# Mutating a nanobody against a DUF4440 domain-containing protein

The target was a DUF4440 domain-containing protein from Pseudomonadota.

Target sequence: MNARFVNSWTTGWRRVDLATVLDLIADDAIFMVAGRPPFDKAAFAAASRDANAGGGPAPTIDGRYRIDELRVLGDWAYMRNFLEIEATPPGGETIRRSGHTLTIFRKADGRWRLVRDANLVTLAH

Starting nanobody, numbered sequentially along the chain: DVQLQASGGGSVQAGGSLRLSCVASQNLSIFLTLGWYRQVPGSQRERVALIYYGIAYYAGSVEGRFTISRDNAKNSIYLQMNNLKPEDSAVYYCRAVGREAYWGQGTQVTVSS

Predicted complex (target, then binder):
């Protein structure tokens, strides 16, 4: 699994073709974010389309990730990352978020897709 | 199944302020995005402000004048509109997107010179 996929997942709404991101996500995928009920691919897609539809000045986003663990176990894999994101809304203060993610992938029909994602990145304070 | 009820519209002179409110029938935590849109007759709805993963995004025409916010305890989303201009006159709609996408009913904002 490559850096393009990770970046697309973590920022979903900007600067990456959403159709490409959605093709990297299994139809039965489940996402988990602290403080929220789990949500599915359809919810992720709807929110990402909504976030990408706006005009006007975009926030400045600077993202860094570190792959701490990547294991492939047959047709399954998991990846553990540490993610740092700084976002500066136009005319606003910089918001910094960081935390770990755990992602599970499944290979089907020769293709790896995200199946489960646990995102422990904290929301801005 | 989710209902959004927008309110707070009205008439105001240019330079004035209004605060729009939108109450959700469910906890706001079920939504990935929360936003405000507006529509002028004869045009498509345009996004005015959005909260996505705790970050606010604004249309360029309202930047620095409008602020989107939320109050989780009241299941409410707000749009504080300052220094209003005649071109801000529109019907304003709140929107919430989680598993499904939901629209509130419109609330009219009219800004006179």

All structures and effects on binding were computed by a predictive model, and none was measured in a laboratory.

## 1. A59S

A59S, in the nanobody's CDR2, was predicted to leave binding about the same. Alanine had only grazed target P57, so there may have been little to lose. The mutant could not be placed on the target reliably, leaving the serine's role unclear, and the parent sequence was kept.

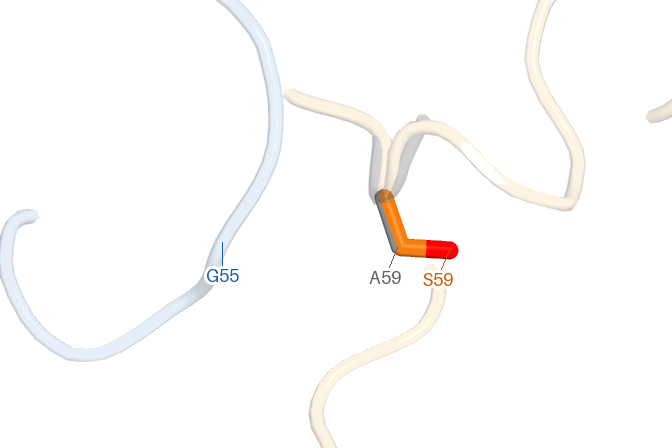
A59S near target G55, with the old side chain gray, the new one orange and target residues blue. Only one of the repeated predictions is pictured each time, with dashes for its possible hydrogen bonds; the text follows the consensus of the predictions, so the two can differ.

## 2. L32N + R95H

L32N + R95H was predicted to impair binding and was dropped. In CDR1, L32 had rested against target F39, A43 and A47, while R95 in CDR3 had formed a salt bridge with target D50. No dependable model of the complex emerged. Polar asparagine suits a hydrophobic patch poorly, and histidine is shorter than arginine and mostly uncharged, so either could have been responsible.

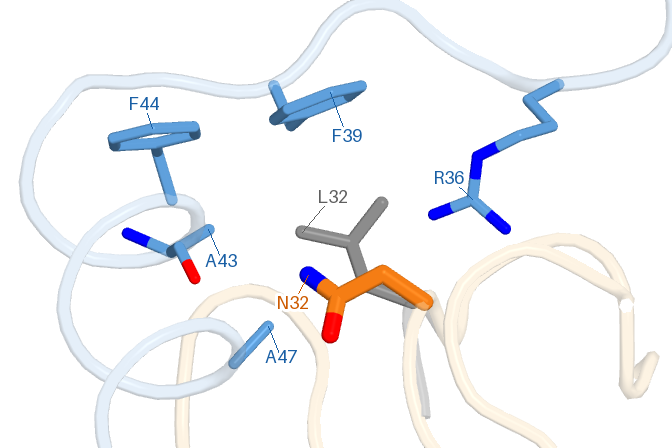
L32N, laid onto the parent's pose, with target R36, F39, A43, F44 and A47.

## 3. L28I

The CDR1 mutation L28I was predicted to improve binding, and this mutant became the parent sequence. Neither side chain touched the target consistently. Elsewhere, binder T33 gained a hydrogen bond to the backbone of target A47, and binder Y53 met target F44. Binder L32 lost contact with target A43, and framework Y37 lost its hydrogen bond to target D50. Isoleucine may have reshaped the loop, but direct contacts did not explain the gain.

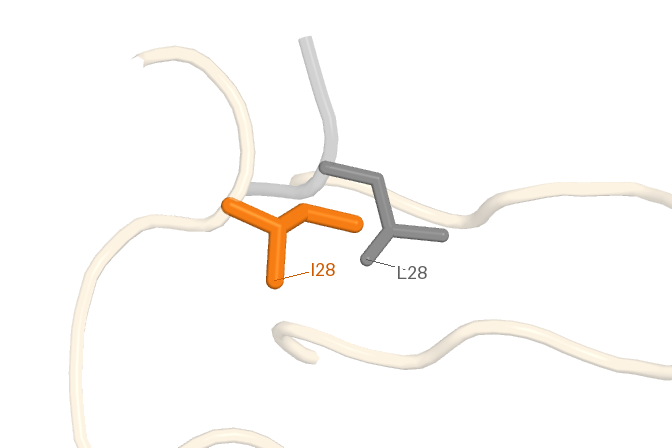
L28I, with no target residue close enough to be drawn.

## 4. L32W + Y57I

A large predicted impairment of binding followed L32W + Y57I, which was discarded. L32 had lain against target R36, F39 and A47, and Y57 in CDR2 against target P59 and A87. The mutant's position was too uncertain to reveal new contacts. Tryptophan may have been too bulky, or isoleucine may have been a poor substitute for an aromatic ring lying against proline.

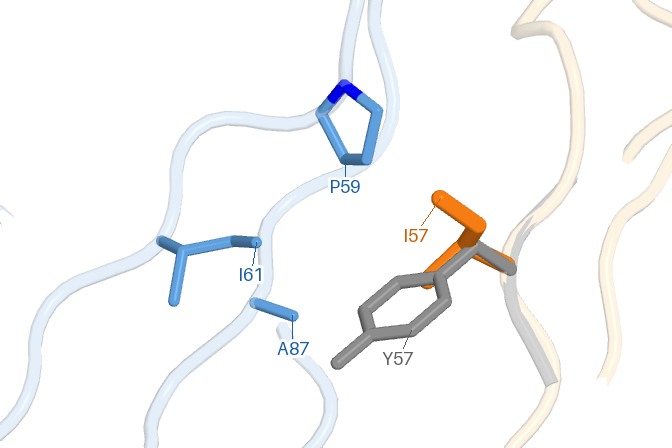
Y57I, laid onto the parent's pose, with target P59, I61 and A87.

## 5. T33L + G98V

T33L + G98V was also predicted to impair binding, so the parent sequence stayed. T33 in CDR1 had touched target A47 and hydrogen-bonded to its backbone, while G98 in CDR3 had skimmed target A43, A46 and A47. The model found no convincing arrangement for the mutant. Both mutations added bulk beside the target's helix, and leucine removed a hydroxyl, making crowding or a lost hydrogen bond plausible causes.

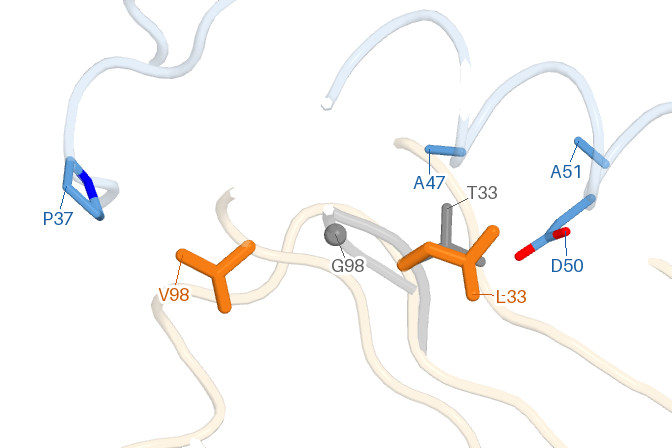
T33L + G98V with target P37, A47, D50 and A51.

## 6. S29E + R99Q

With S29E + R99Q, binding was predicted to improve, and both mutations were carried forward. Position 29 in CDR1 kept its backbone hydrogen bond to target R36. In CDR3, R99 had formed a salt bridge with target D40 and touched target A42 and A43. Glutamine instead hydrogen-bonded to both the side chain and backbone of D40, suggesting that a neutral amide could serve here.

The nanobody also shifted. Its Y37 regained the bond to target D50 and its framework R47 reached target A53, while T33 lost its bond to target A47. Neither mutation could be credited alone.

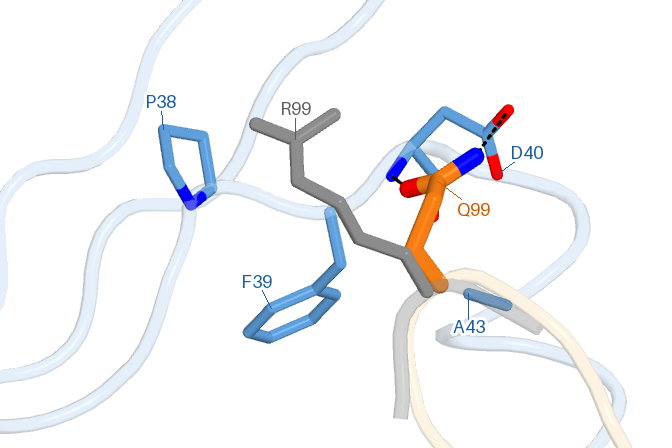
R99Q with target P38, F39, D40 and A43, the old binder laid onto the new pose.

## 7. I55K + Q99W

I55K + Q99W was predicted to impair binding severely and was rejected. I55 in CDR2 had nestled against target P59 and A87, and Q99 had hydrogen-bonded to target D40. Although the mutant's contacts could not be established, both mutations looked chemically unfavorable: lysine brought charge to a nonpolar patch, and tryptophan replaced a slim amide with a bulky ring system.

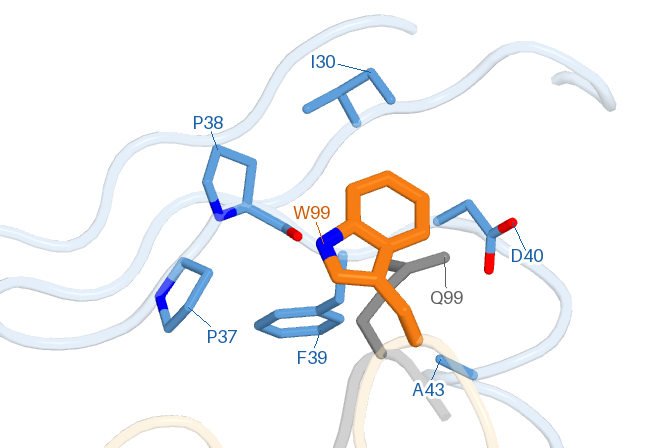
Q99W with target I30, P37, P38, F39, D40 and A43.

## 8. I30V + R95K

Predicted binding hardly changed with I30V + R95K, and the parent sequence was retained. In CDR1, I30 had leaned on target P37, which the smaller valine only brushed. K95 preserved the salt bridge to target D50, suggesting that either positive side chain could do that job. Binder Y52 gained contacts with target A47 and S48 as binder V97 lost those with target A46 and A47, changes that may have offset each other.

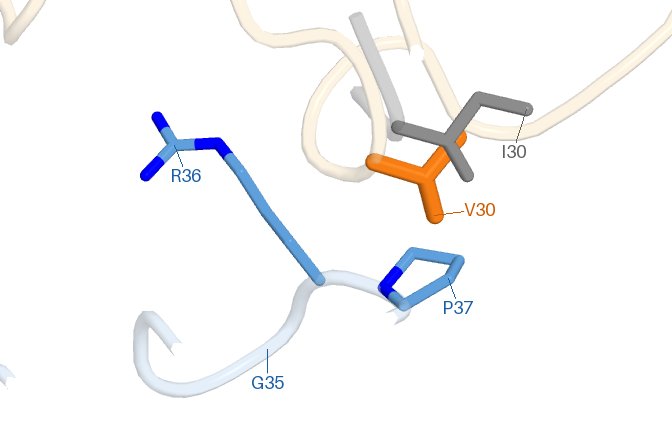
I30V with target G35, R36 and P37.

## 9. E29S + Y53F

E29S + Y53F was predicted to improve binding and gave the next parent sequence. Restoring serine at position 29 gave up the backbone hydrogen bond to target R36. In CDR2, Y53 had lain against target R97; phenylalanine lay against target F39 instead, while keeping the backbone hydrogen bond to R97.

Losing the hydroxyl may have suited the ring to this hydrophobic neighbor, although the mutations were not tested separately. Binder L32 also recovered target A43, and binder Y52 gained a hydrogen bond to target S48.

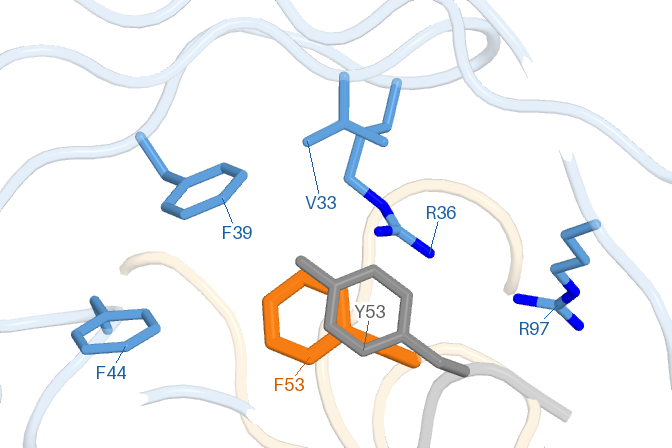
Y53F with target V33, R36, F39, F44 and R97.

## 10. I55L + A56P

The adjacent CDR2 mutations I55L + A56P were predicted to improve binding, and both were kept. Leucine retained isoleucine's contact with target A87 but not with target P59. A56 had scarcely reached target P89, whereas proline settled against it. Binder Y57 also picked up target A58, and binder R47 regained a hydrogen bond to the backbone of target A53. Proline may have added nonpolar contact and stiffened the loop, but its share of the gain was unknown.

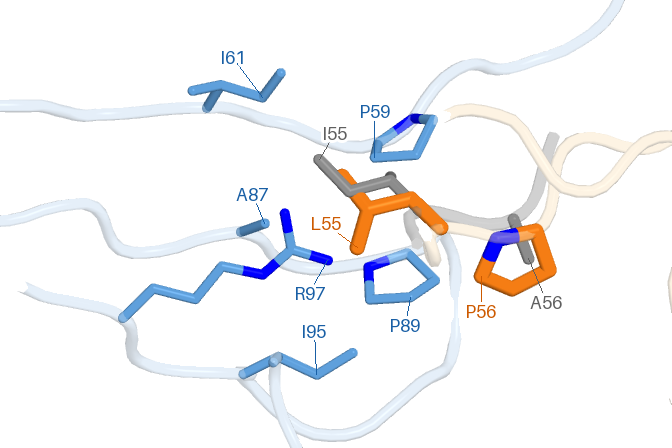
I55L + A56P with target P59, I61, A87, P89, I95 and R97.

## 11. I30N + G98Y

For I30N + G98Y, the prediction was sharply impaired binding, and neither mutation was adopted. Polar asparagine largely gave up isoleucine's contact with target P37. Tyrosine pressed against target F39 and A43, where glycine had only grazed A43. Meanwhile, binder R47, L50 and V97 lost contacts with target A53, D50 and A47, respectively. Either the weaker contact at position 30 or the bulk at position 98 could have been costly.

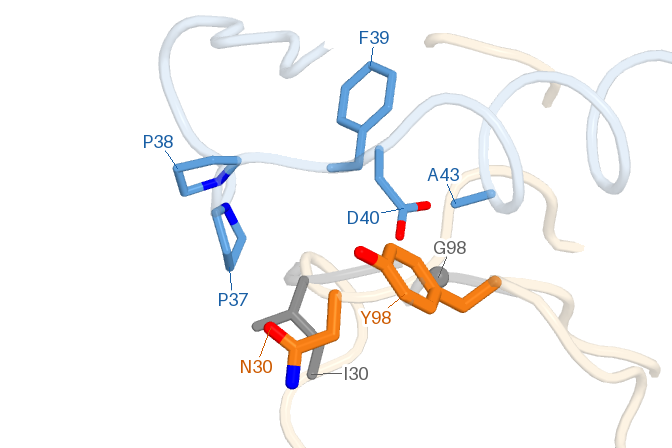
I30N + G98Y with target P37, P38, F39, D40 and A43.

## 12. G98Y

G98Y alone was predicted to impair binding greatly, showing that it needed no help from I30N to do so. Tyrosine again reached target F39 and A43, while binder V97 lost target A47 and binder R47 lost its bond to target A53. The ring may have displaced CDR3 from the helix, or the loop may have needed glycine's flexibility. Despite the new contacts, the model favored the parent sequence, which stayed.

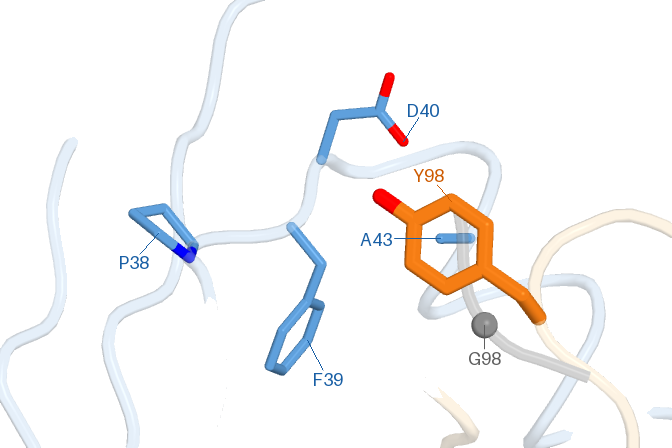
G98Y with target P38, F39, D40 and A43.

## 13. T33S + F53Y

T33S + F53Y was predicted to impair binding and was set aside. Lacking threonine's methyl group, S33 only skimmed target A47. Y53 kept the backbone hydrogen bond to target R97 but lost phenylalanine's contact with target F39, and binder L32 lost target A43. Thinner hydrophobic contact was a likely cause, consistent with mutant 9, though the cost could not be divided between the mutations.

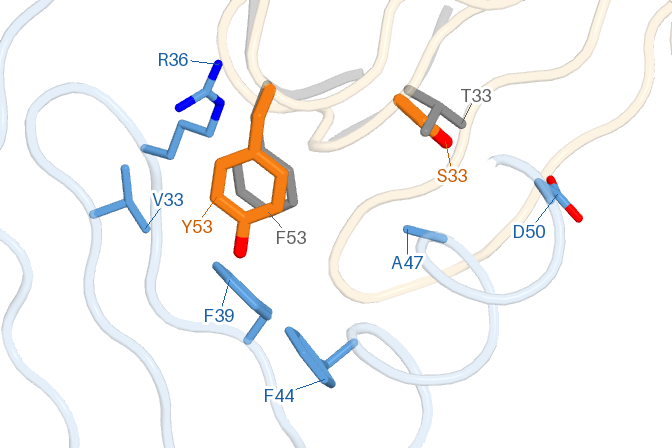
T33S + F53Y with target V33, R36, F39, F44, A47 and D50.

## 14. L32G + L55I

Binding was predicted to be impaired by L32G + L55I, so the parent sequence stood. Glycine gave up leucine's contacts with target F39 and A43 and was left just brushing target A47. I55 kept target A87 and regained target P59, although binder Y57 lost target A58. Because isoleucine had occupied position 55 in earlier parents, the missing side chain at position 32 seemed the likelier cause.

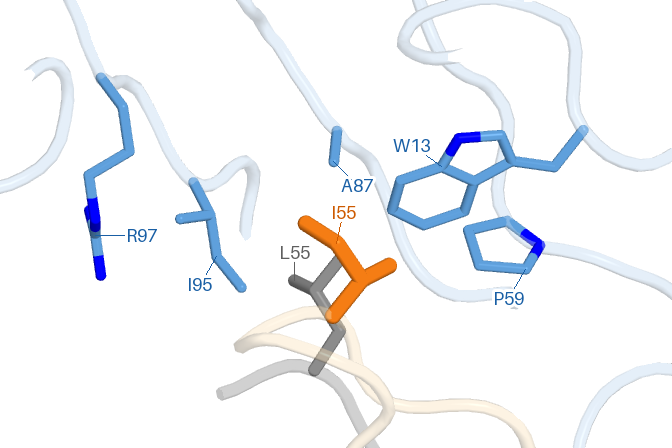
L55I with target W13, P59, A87, I95 and R97.

## 15. L55I + R95N

L55I + R95N was predicted to impair binding heavily and was not retained. I55 again touched target P59 and A87. The short, neutral N95 made no lasting contact with the target, so the salt bridge to target D50 disappeared, along with binder Y37's hydrogen bond to it. Set beside the tolerated lysine of mutant 8, this pointed to a need for positive charge at position 95, although L55I could have contributed.

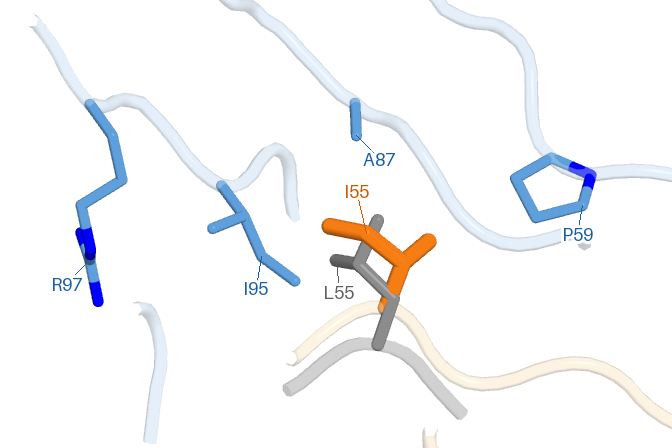
L55I with target P59, A87, I95 and R97.

## 16. S29Q + F53G

The model predicted impaired binding for S29Q + F53G, leaving the parent sequence unchanged. Q29 made a backbone hydrogen bond to target R36, which serine had only grazed. G53 kept the backbone bond to target R97 but had no ring to lay against target F39. Binder Y52 also lost target S48, and binder V97 lost target A47. The backbone bonds apparently could not make up for these losses.

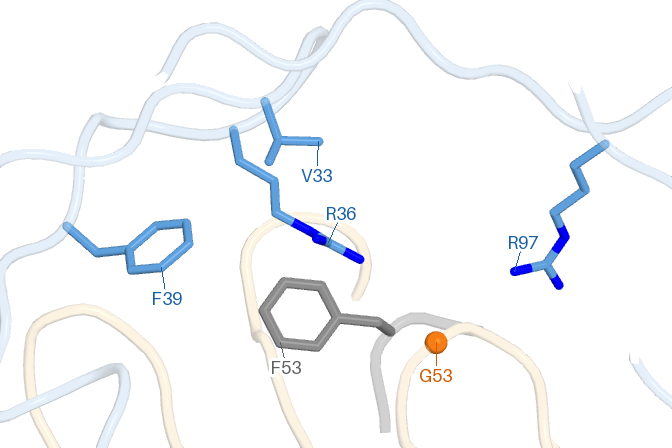
F53G with target V33, R36, F39 and R97.

## What the predictions favored

The best design was mutant 10, which carried L28I + Y53F + I55L + A56P + R99Q, with position 29 back at serine. It was predicted to bind far better than the starting nanobody, with moderate confidence in the modelled interface.

Final sequence: DVQLQASGGGSVQAGGSLRLSCVASQNISIFLTLGWYRQVPGSQRERVALIYFGLPYYAGSVEGRFTISRDNAKNSIYLQMNNLKPEDSAVYYCRAVGQEAYWGQGTQVTVSS

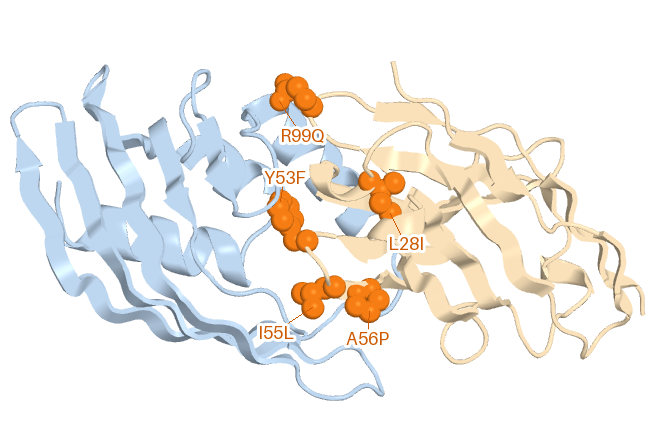
The final complex, with the target pale blue, the binder pale orange and side chains that differ from the start as orange spheres.

Most mutations came in pairs, so preferences at individual positions remained inferences. The predictions favored hydrophobic cover for target F39 and the alanine-rich helix, supplied by binder L32, T33, L50, Y52, F53 and V97. Leucine at position 32 and phenylalanine at 53 appeared well suited to this surface. Nearby, binder L55, P56 and Y57 met target A87, P89 and P59, respectively. Isoleucine was preferred to leucine at binder position 28, without touching the target steadily.

Among polar contacts, the predictions favored a long, positive side chain at binder position 95 for target D50, supported by binder Y37, and glutamine at position 99 for target D40. The backbones of binder F31 and F53 added hydrogen bonds to target R36 and R97.

The clearest thing to avoid was tyrosine at binder position 98, where glycine was favored. The predictions also argued against removing the charge at position 95, stripping the side chain from 32 or 53, placing polar or charged residues at 32 or 55, and introducing tryptophan at 32 or 99.